# Reviewing a helical minibinder against a VOC domain-containing protein

The target, a VOC domain-containing protein from Coriobacteriaceae, posed a problem of mixed chemistry. Its site offered aliphatic and aromatic side chains, mostly on strands, alongside loops bearing several aspartates. A binder had to cover the nonpolar surface without stripping water from charged groups and leaving them unpaired.

Target sequence: MQLSYAHTGIPITHQLGGMRYAPPMKLWISDPTISPDGIEYLYFEEGSPAPSMMKTHTHVALSTDDLDEAAAWCDEVVLGPFEDEPLPGMKQDVLFARKDDLLIEFCCSQ

Starting binder, 64 residues with two helices at the interface: MDKEESKELLEQLERVAEILLDFLEKAKSIPDPELRKIIQNFEKNLVKALQKIIEEQKRKLKNQ

Structure prediction before any mutation:
């Protein structure tokens, strides 16, 4: 499998301007491609059903060409797979997995 | 995983670690001291977790 760095995500305690909202997870997300620091900030509202590890750990996001092999390399799937479309027409499959103490978001273009 | 695939995975993980270490160094220049502390702590923990995985991957490669 191929792996390449995409972004880092940091959970924070307050909403920032310019965040998009993901209603199923009660989650506000910043865009790391326009952030001056390149960081994806995540604000989880009270009562968010997101897994505890996502609320408490920084994650590294990696692009991969093989989502199944990526998940199999890890110890546990934390969330997903699910479809995401960060830009119109740019669909990807996403999952969050744990390898040891590392939280990894894997992204695979459709 | 064969030896060539294991070596490639290790190289890719090492490139990711280099990127994260660069972020950690740049975070030292964040002007807000509270934000700087939060980001440095999160980035340090991420790098530490990845470095453990890299060391395990190195051990696997030696044993092939």

All structures and binding effects described here came from computation, not measurement. Each trial was made from, and compared with, the best design up to that point, called the reference. Substitutions always refer to the binder.

## Trial 1: L9F

L9, in helix 1, lay against the target's M1, L3 and W73. Replacing it with phenylalanine was predicted to disfavor binding.

The ring touched the same residues, and binder I39 gained contact with target Y41. The contacts did not explain the loss, though a flat, larger side chain may have fitted less comfortably than leucine. The starting design remained the reference.

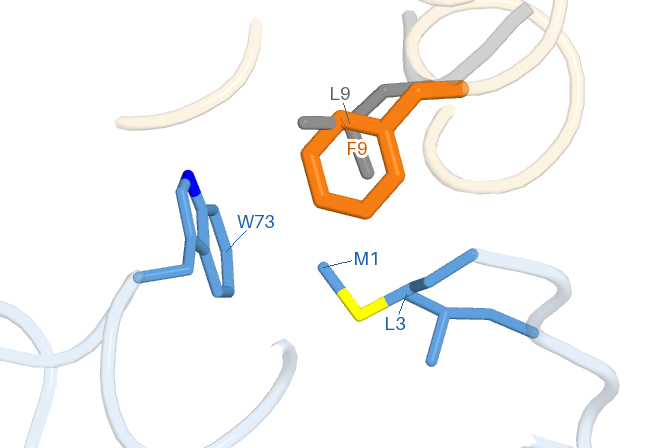
L9F beside target M1, L3 and W73, with the old side chain in gray, the new one in orange and target residues in blue. Only one of the repeated predictions is pictured each time, with dashes for its possible hydrogen bonds; some don't hold up in repeat predictions, and the text doesn't count them.

## Trial 2: E43D and L50W

In helix 2, E43 grazed target T8 and I10, while L50 rested on target L102. The binder carrying E43D and L50W underperformed the reference in predicted binding and was set aside.

D43 had no stable partner. W50 reached target L62, L102 and I104, but binder L46 lost target H59 and binder A49 lost target D101. The bulky indole may have made its contacts at its neighbors' expense, although neither substitution was tested alone.

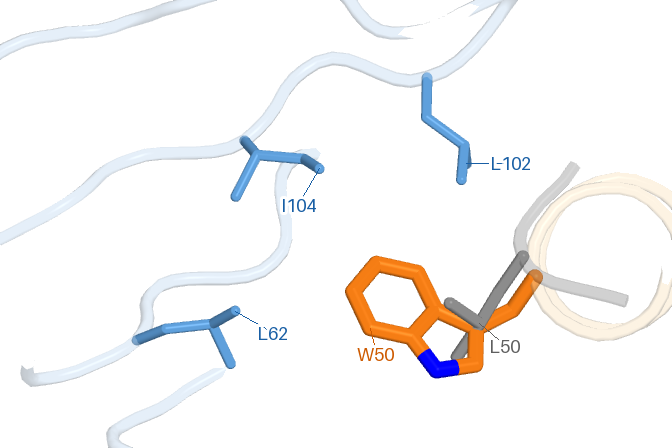
L50W with target L62, L102 and I104.

## Trial 3: L20Y, F42T and L46R

L20 in helix 1 touched target Y5. In helix 2, F42 covered target I10, P11 and T58, and L46 met target T58, H59, V60 and L102. The variant with L20Y, F42T and L46R showed a large loss of predicted affinity and was dropped.

It could not be placed reliably on the target, so its contacts were unknown. Burying arginine on a largely nonpolar patch was one plausible cost among the three changes.

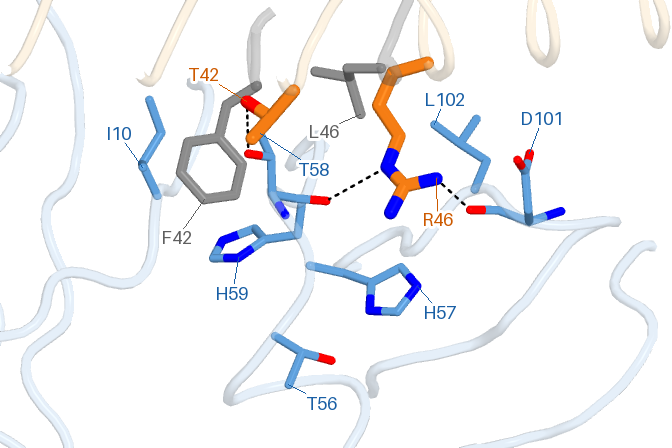
L46R and F42T with target residues including I10, T58, H59 and L102.

## Trial 4: E8D, F23V and L50E

In helix 1, E8 hydrogen-bonded to target Q2 and F23 leaned on target Y5; L50 contacted target L102. The computed verdict on E8D, F23V and L50E was greatly reduced binding, and the reference stood.

No dependable bound arrangement emerged. A carboxylate facing leucine would lose water without gaining a partner, making L50E a reasonable suspect, but the two shortened side chains could also have contributed.

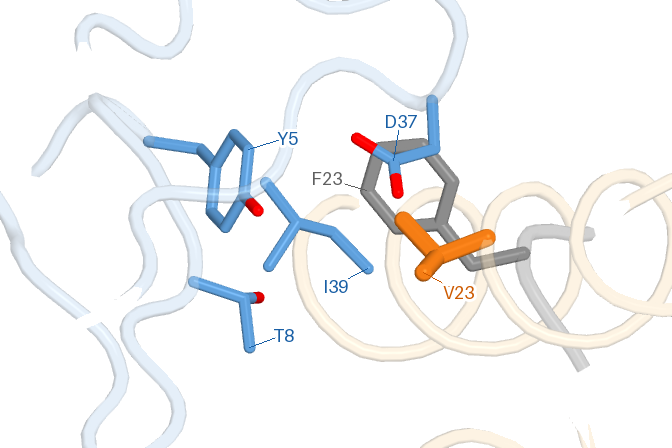
F23V with target Y5, T8, D37 and I39.

## Trial 5: V16I and F23K

V16, in helix 1, sat against target Y5 and L62, and F23 also touched that tyrosine. Carrying V16I and F23K, the binder was expected to attach more firmly, and it became the reference.

I16 kept the same partners. K23 still lay along target Y5 and added a hydrogen bond to the backbone of target D37, while binder L9 and Q12 lost their packing against target L3. Isoleucine may have filled space better, and lysine may have suited the boundary between nonpolar and polar surface. Their contributions were not separated.

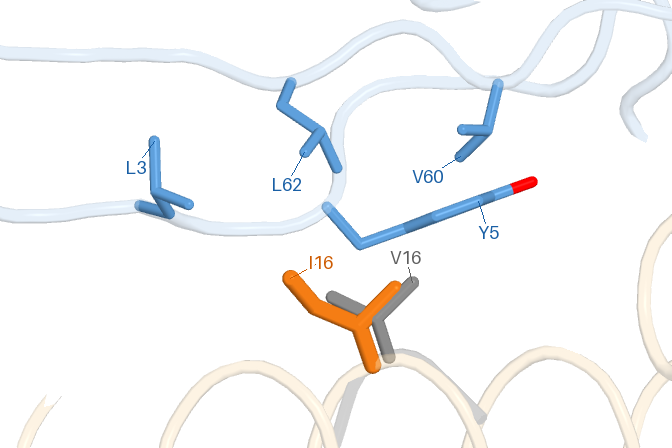
V16I with target L3, Y5, V60 and L62.

## Trial 6: E8A, I19Q and I53K

E8 now only brushed target Q2. I19 in helix 1 contacted target Y5, and I53 in helix 2 nestled against target W73, K99 and L102. Together, E8A, I19Q and I53K were predicted to disfavor binding strongly and were not kept.

The binder's position became uncertain. Two nonpolar contact residues had turned polar, and a lysine at 53 might also have been repelled by target K99.

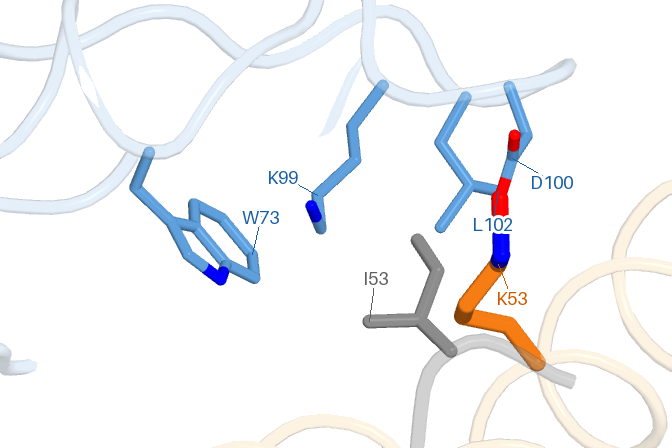
I53K with target W73, K99, D100 and L102.

## Trial 7: M1L, L9F and I19K

The binder's M1, in its terminal loop, lightly touched target E69. L9 met target M1 and W73, and I19 met target Y5. With M1L, L9F and I19K, the binder fell short of the reference in modelled binding and was discarded.

L1 made no lasting contact, F9 added target L3, and K19 stayed against target Y5. Binder K23 lost its hydrogen bond to the target backbone. L9F had been unfavorable alone and probably contributed again; the charge at 19 may have added a cost.

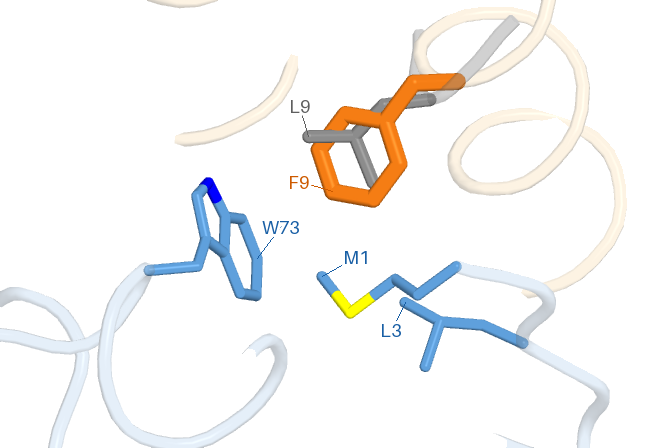
L9F with target M1, L3 and W73.

## Trial 8: I16V, K23L and E43A

I16 touched target Y5 and L62, K23 linked target Y5 with the D37 backbone, and E43 skimmed target I39. The combination of I16V, K23L and E43A gave a loss of predicted affinity, so the reference was retained.

V16 kept the same partners, L23 lay against target T8 and I39 without the hydrogen bond, and A43 had no regular contact. The result was consistent with the value of I16 and K23 as a pair, although E43A complicated that reading.

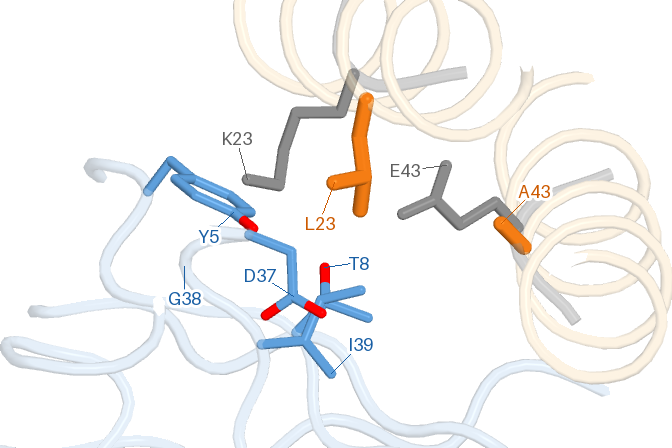
K23L and E43A with target Y5, T8, D37, G38 and I39.

## Trial 9: Q12R

Q12, in helix 1, hydrogen-bonded to the backbone of target M1 and L3 and rested against target Q2. The predicted verdict on Q12R was essentially unchanged binding, and glutamine stayed.

R12 hydrogen-bonded to target Q2 instead and lay against target Q2 and L3. One long hydrogen-bond donor apparently served about as well as the other.

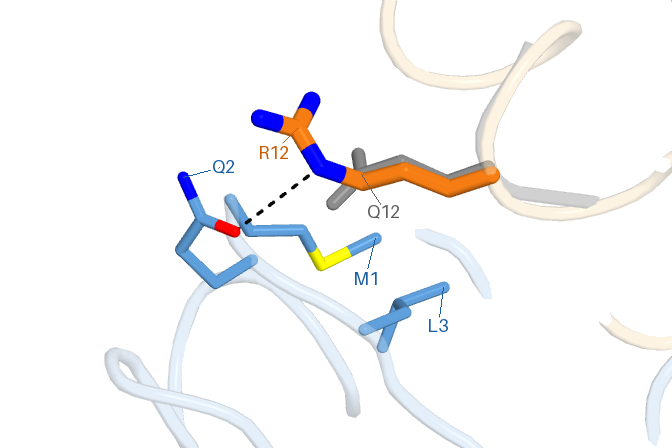
Q12R with target M1, Q2 and L3.

## Trial 10: L35R

L35, in helix 2, had no consistent contact with the target. Carrying L35R, the binder was predicted to hold on more firmly, and it became the reference.

R35 formed a salt bridge with target D37, hydrogen-bonded to target S35 and lay against target Y41. Elsewhere, binder A27 gained contact with target D37, while K23 lost its hydrogen bond and L46 lost target H59 and V60. The gain belonged to this single substitution, probably because arginine's reach and charge engaged an acidic loop that leucine could not.

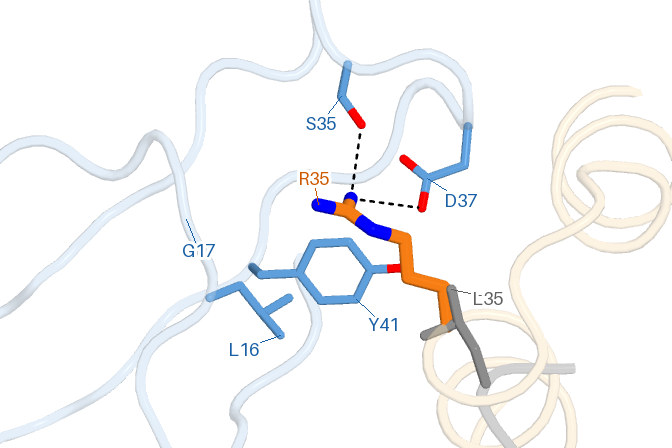
L35R with target residues including S35, D37 and Y41.

## Trial 11: E34M and I38K

In helix 2, E34 hydrogen-bonded to target H14, and I38 covered target I10, I12 and Y41. The binder with E34M and I38K trailed the reference in computed binding and was not carried forward.

M34 found no stable partner, and K38 only grazed target I12. Losing both the hydrogen bond and the nonpolar packing likely outweighed the contacts that binder L46 regained.

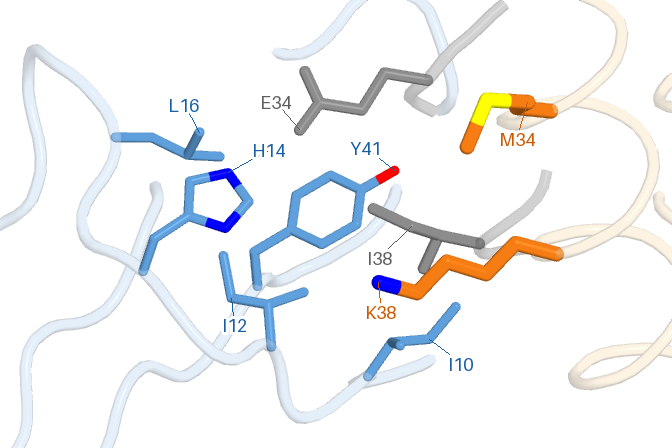
I38K and E34M with target I10, I12, H14, L16 and Y41.

## Trial 12: M1L, L13W and R35G

Binder M1 brushed target E69, L13 in helix 1 rested on target W73, and R35 engaged target S35, D37 and Y41. The variant with M1L, L13W and R35G suffered a large loss of predicted affinity and was dropped.

The binder shifted on the target. L1 still brushed target E69, W13 spread across target L3, L62 and W73, and G35 only skimmed target I10, P11 and I12. Removing arginine's interactions probably hurt, but glycine could also have loosened the helix, and tryptophan's bulk could have driven the shift.

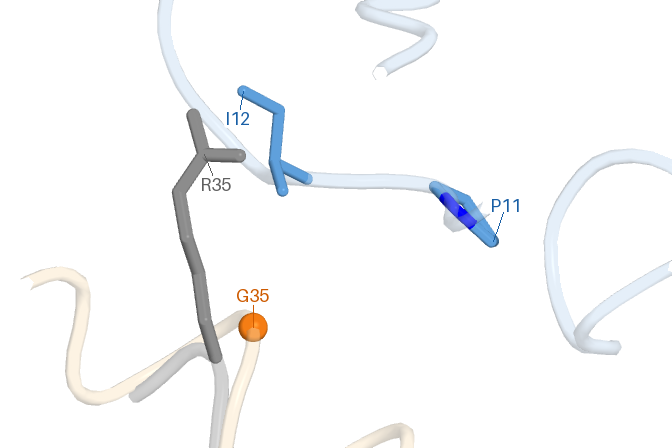
R35G with target P11 and I12, the old binder superimposed on the new pose.

## Trial 13: Q12F, L46Y and I53F

Q12 bonded to the backbone of target M1 and L3, L46 touched target T58, and I53 met target W73, K99 and L102. The modelled verdict on Q12F, L46Y and I53F was sharply reduced binding, leaving the reference in place.

Every ring found partners on the target: F12 met L3, S4 and L62, F53 added D100, and Y46 spread over the V60 patch and hydrogen-bonded to the L103 backbone. However, the binder moved, and its L13 lost target W73. The combined bulk may have kept the helices from seating well, and phenylalanine could not replace glutamine's hydrogen bonds.

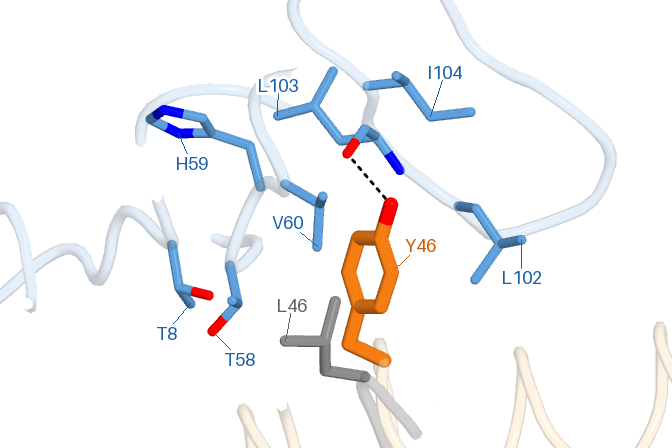
L46Y with target residues including T58, H59, V60, L102 and L103.

## Trial 14: A27G, E34D and L46K

A27, in helix 1, touched target D37 and I39; E34 bonded to target H14, and L46 met target T58. A27G, E34D and L46K were predicted to disfavor binding heavily and were not adopted.

G27 and D34 had no persistent contacts, and binder R35 lost its bond to target S35. K46 hydrogen-bonded to target T8 and lay against target L102. That bond may not have repaid partial burial of a charge, and glycine and aspartate may both have weakened their helices.

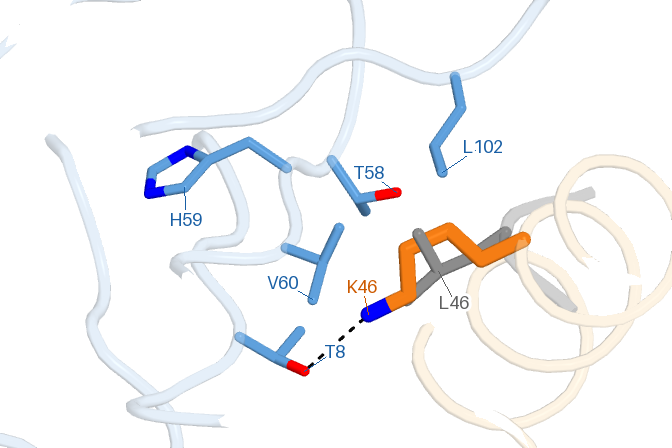
L46K with target T8, T58, H59, V60 and L102.

## Trial 15: F42A, N45D and A49K

Along helix 2, F42 contacted target I10, N45 had no regular partner, and A49 sat against target D101 and L102. Carrying F42A, N45D and A49K, the binder was expected to attach more firmly, and it became the reference.

A42 touched target I10 and T58, and D45 grazed that threonine. K49 kept alanine's partners and added a hydrogen bond to the backbone of target D101. Binder E43 and L46 gained contact with target T8, E43 with a hydrogen bond, while A27 lost its contacts. The smaller residue at 42 may have let the helix settle closer while lysine complemented an acidic loop, but no substitution was isolated.

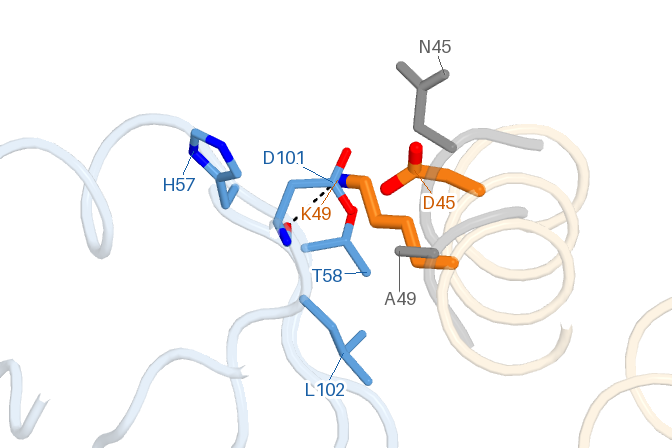
A49K and N45D with target H57, T58, D101 and L102.

## Trial 16: L46N

L46 now lay against target T8, T58, H59 and V60. Variant L46N came out at about parity in predicted affinity, and leucine stayed.

N46 kept only target V60, while binder K52 gained salt bridges with target D100 and D101, which may have offset the lost packing. In this background, position 46 apparently did not require a hydrophobic side chain.

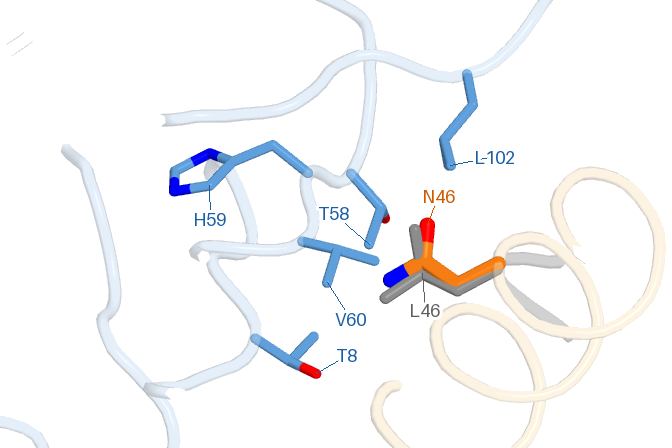
L46N with target T8, T58, H59, V60 and L102.

## The design with V16I, F23K, L35R, F42A, N45D and A49K

The best design overall came from trial 15. Its predicted binding was far better than that of the starting design, and its interface was modelled with confidence.

Final sequence: MDKEESKELLEQLERIAEILLDKLEKAKSIPDPERRKIIQNAEKDLVKKLQKIIEEQKRKLKNQ

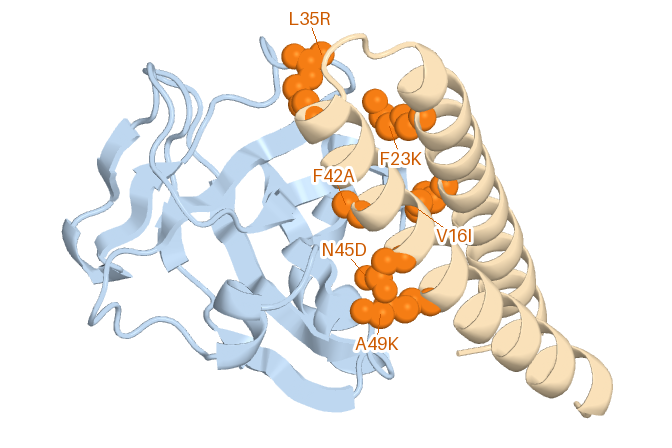
The whole final complex, with the target in pale blue, the binder in pale orange and side chains that differ from the start as orange spheres.

## What the predictions favored

The predictions favored a core of medium-sized aliphatic side chains. Binder L9, L13 and I53 gathered around target W73, I16 met target L3 and L62, I19 and L20 covered target Y5, I38 met target I10, and L50 met target L102. Position 46 accepted leucine or asparagine, both neutral and modest in size, and alanine sufficed at 42 alongside D45 and K49.

Around that core, they favored long polar side chains: glutamine or arginine at 12, glutamate at 43 facing target T8, and basic residues at 23, 35 and 49 toward the acidic loops. Only L35R showed a predicted gain in isolation. Neither its contacts nor the K23 hydrogen bond appeared among the final model's steady interactions, so those particular pairings remained uncertain.

The predictions disfavored phenylalanine at 9, along with combinations that put larger aromatics into the core, charges at 19, 38, 46, 50 or 53, or glycine into a helix. Most of these warnings rested on grouped substitutions. Added contacts alone were a poor guide, since several bulky residues touched more of the target in designs whose predicted binding fell.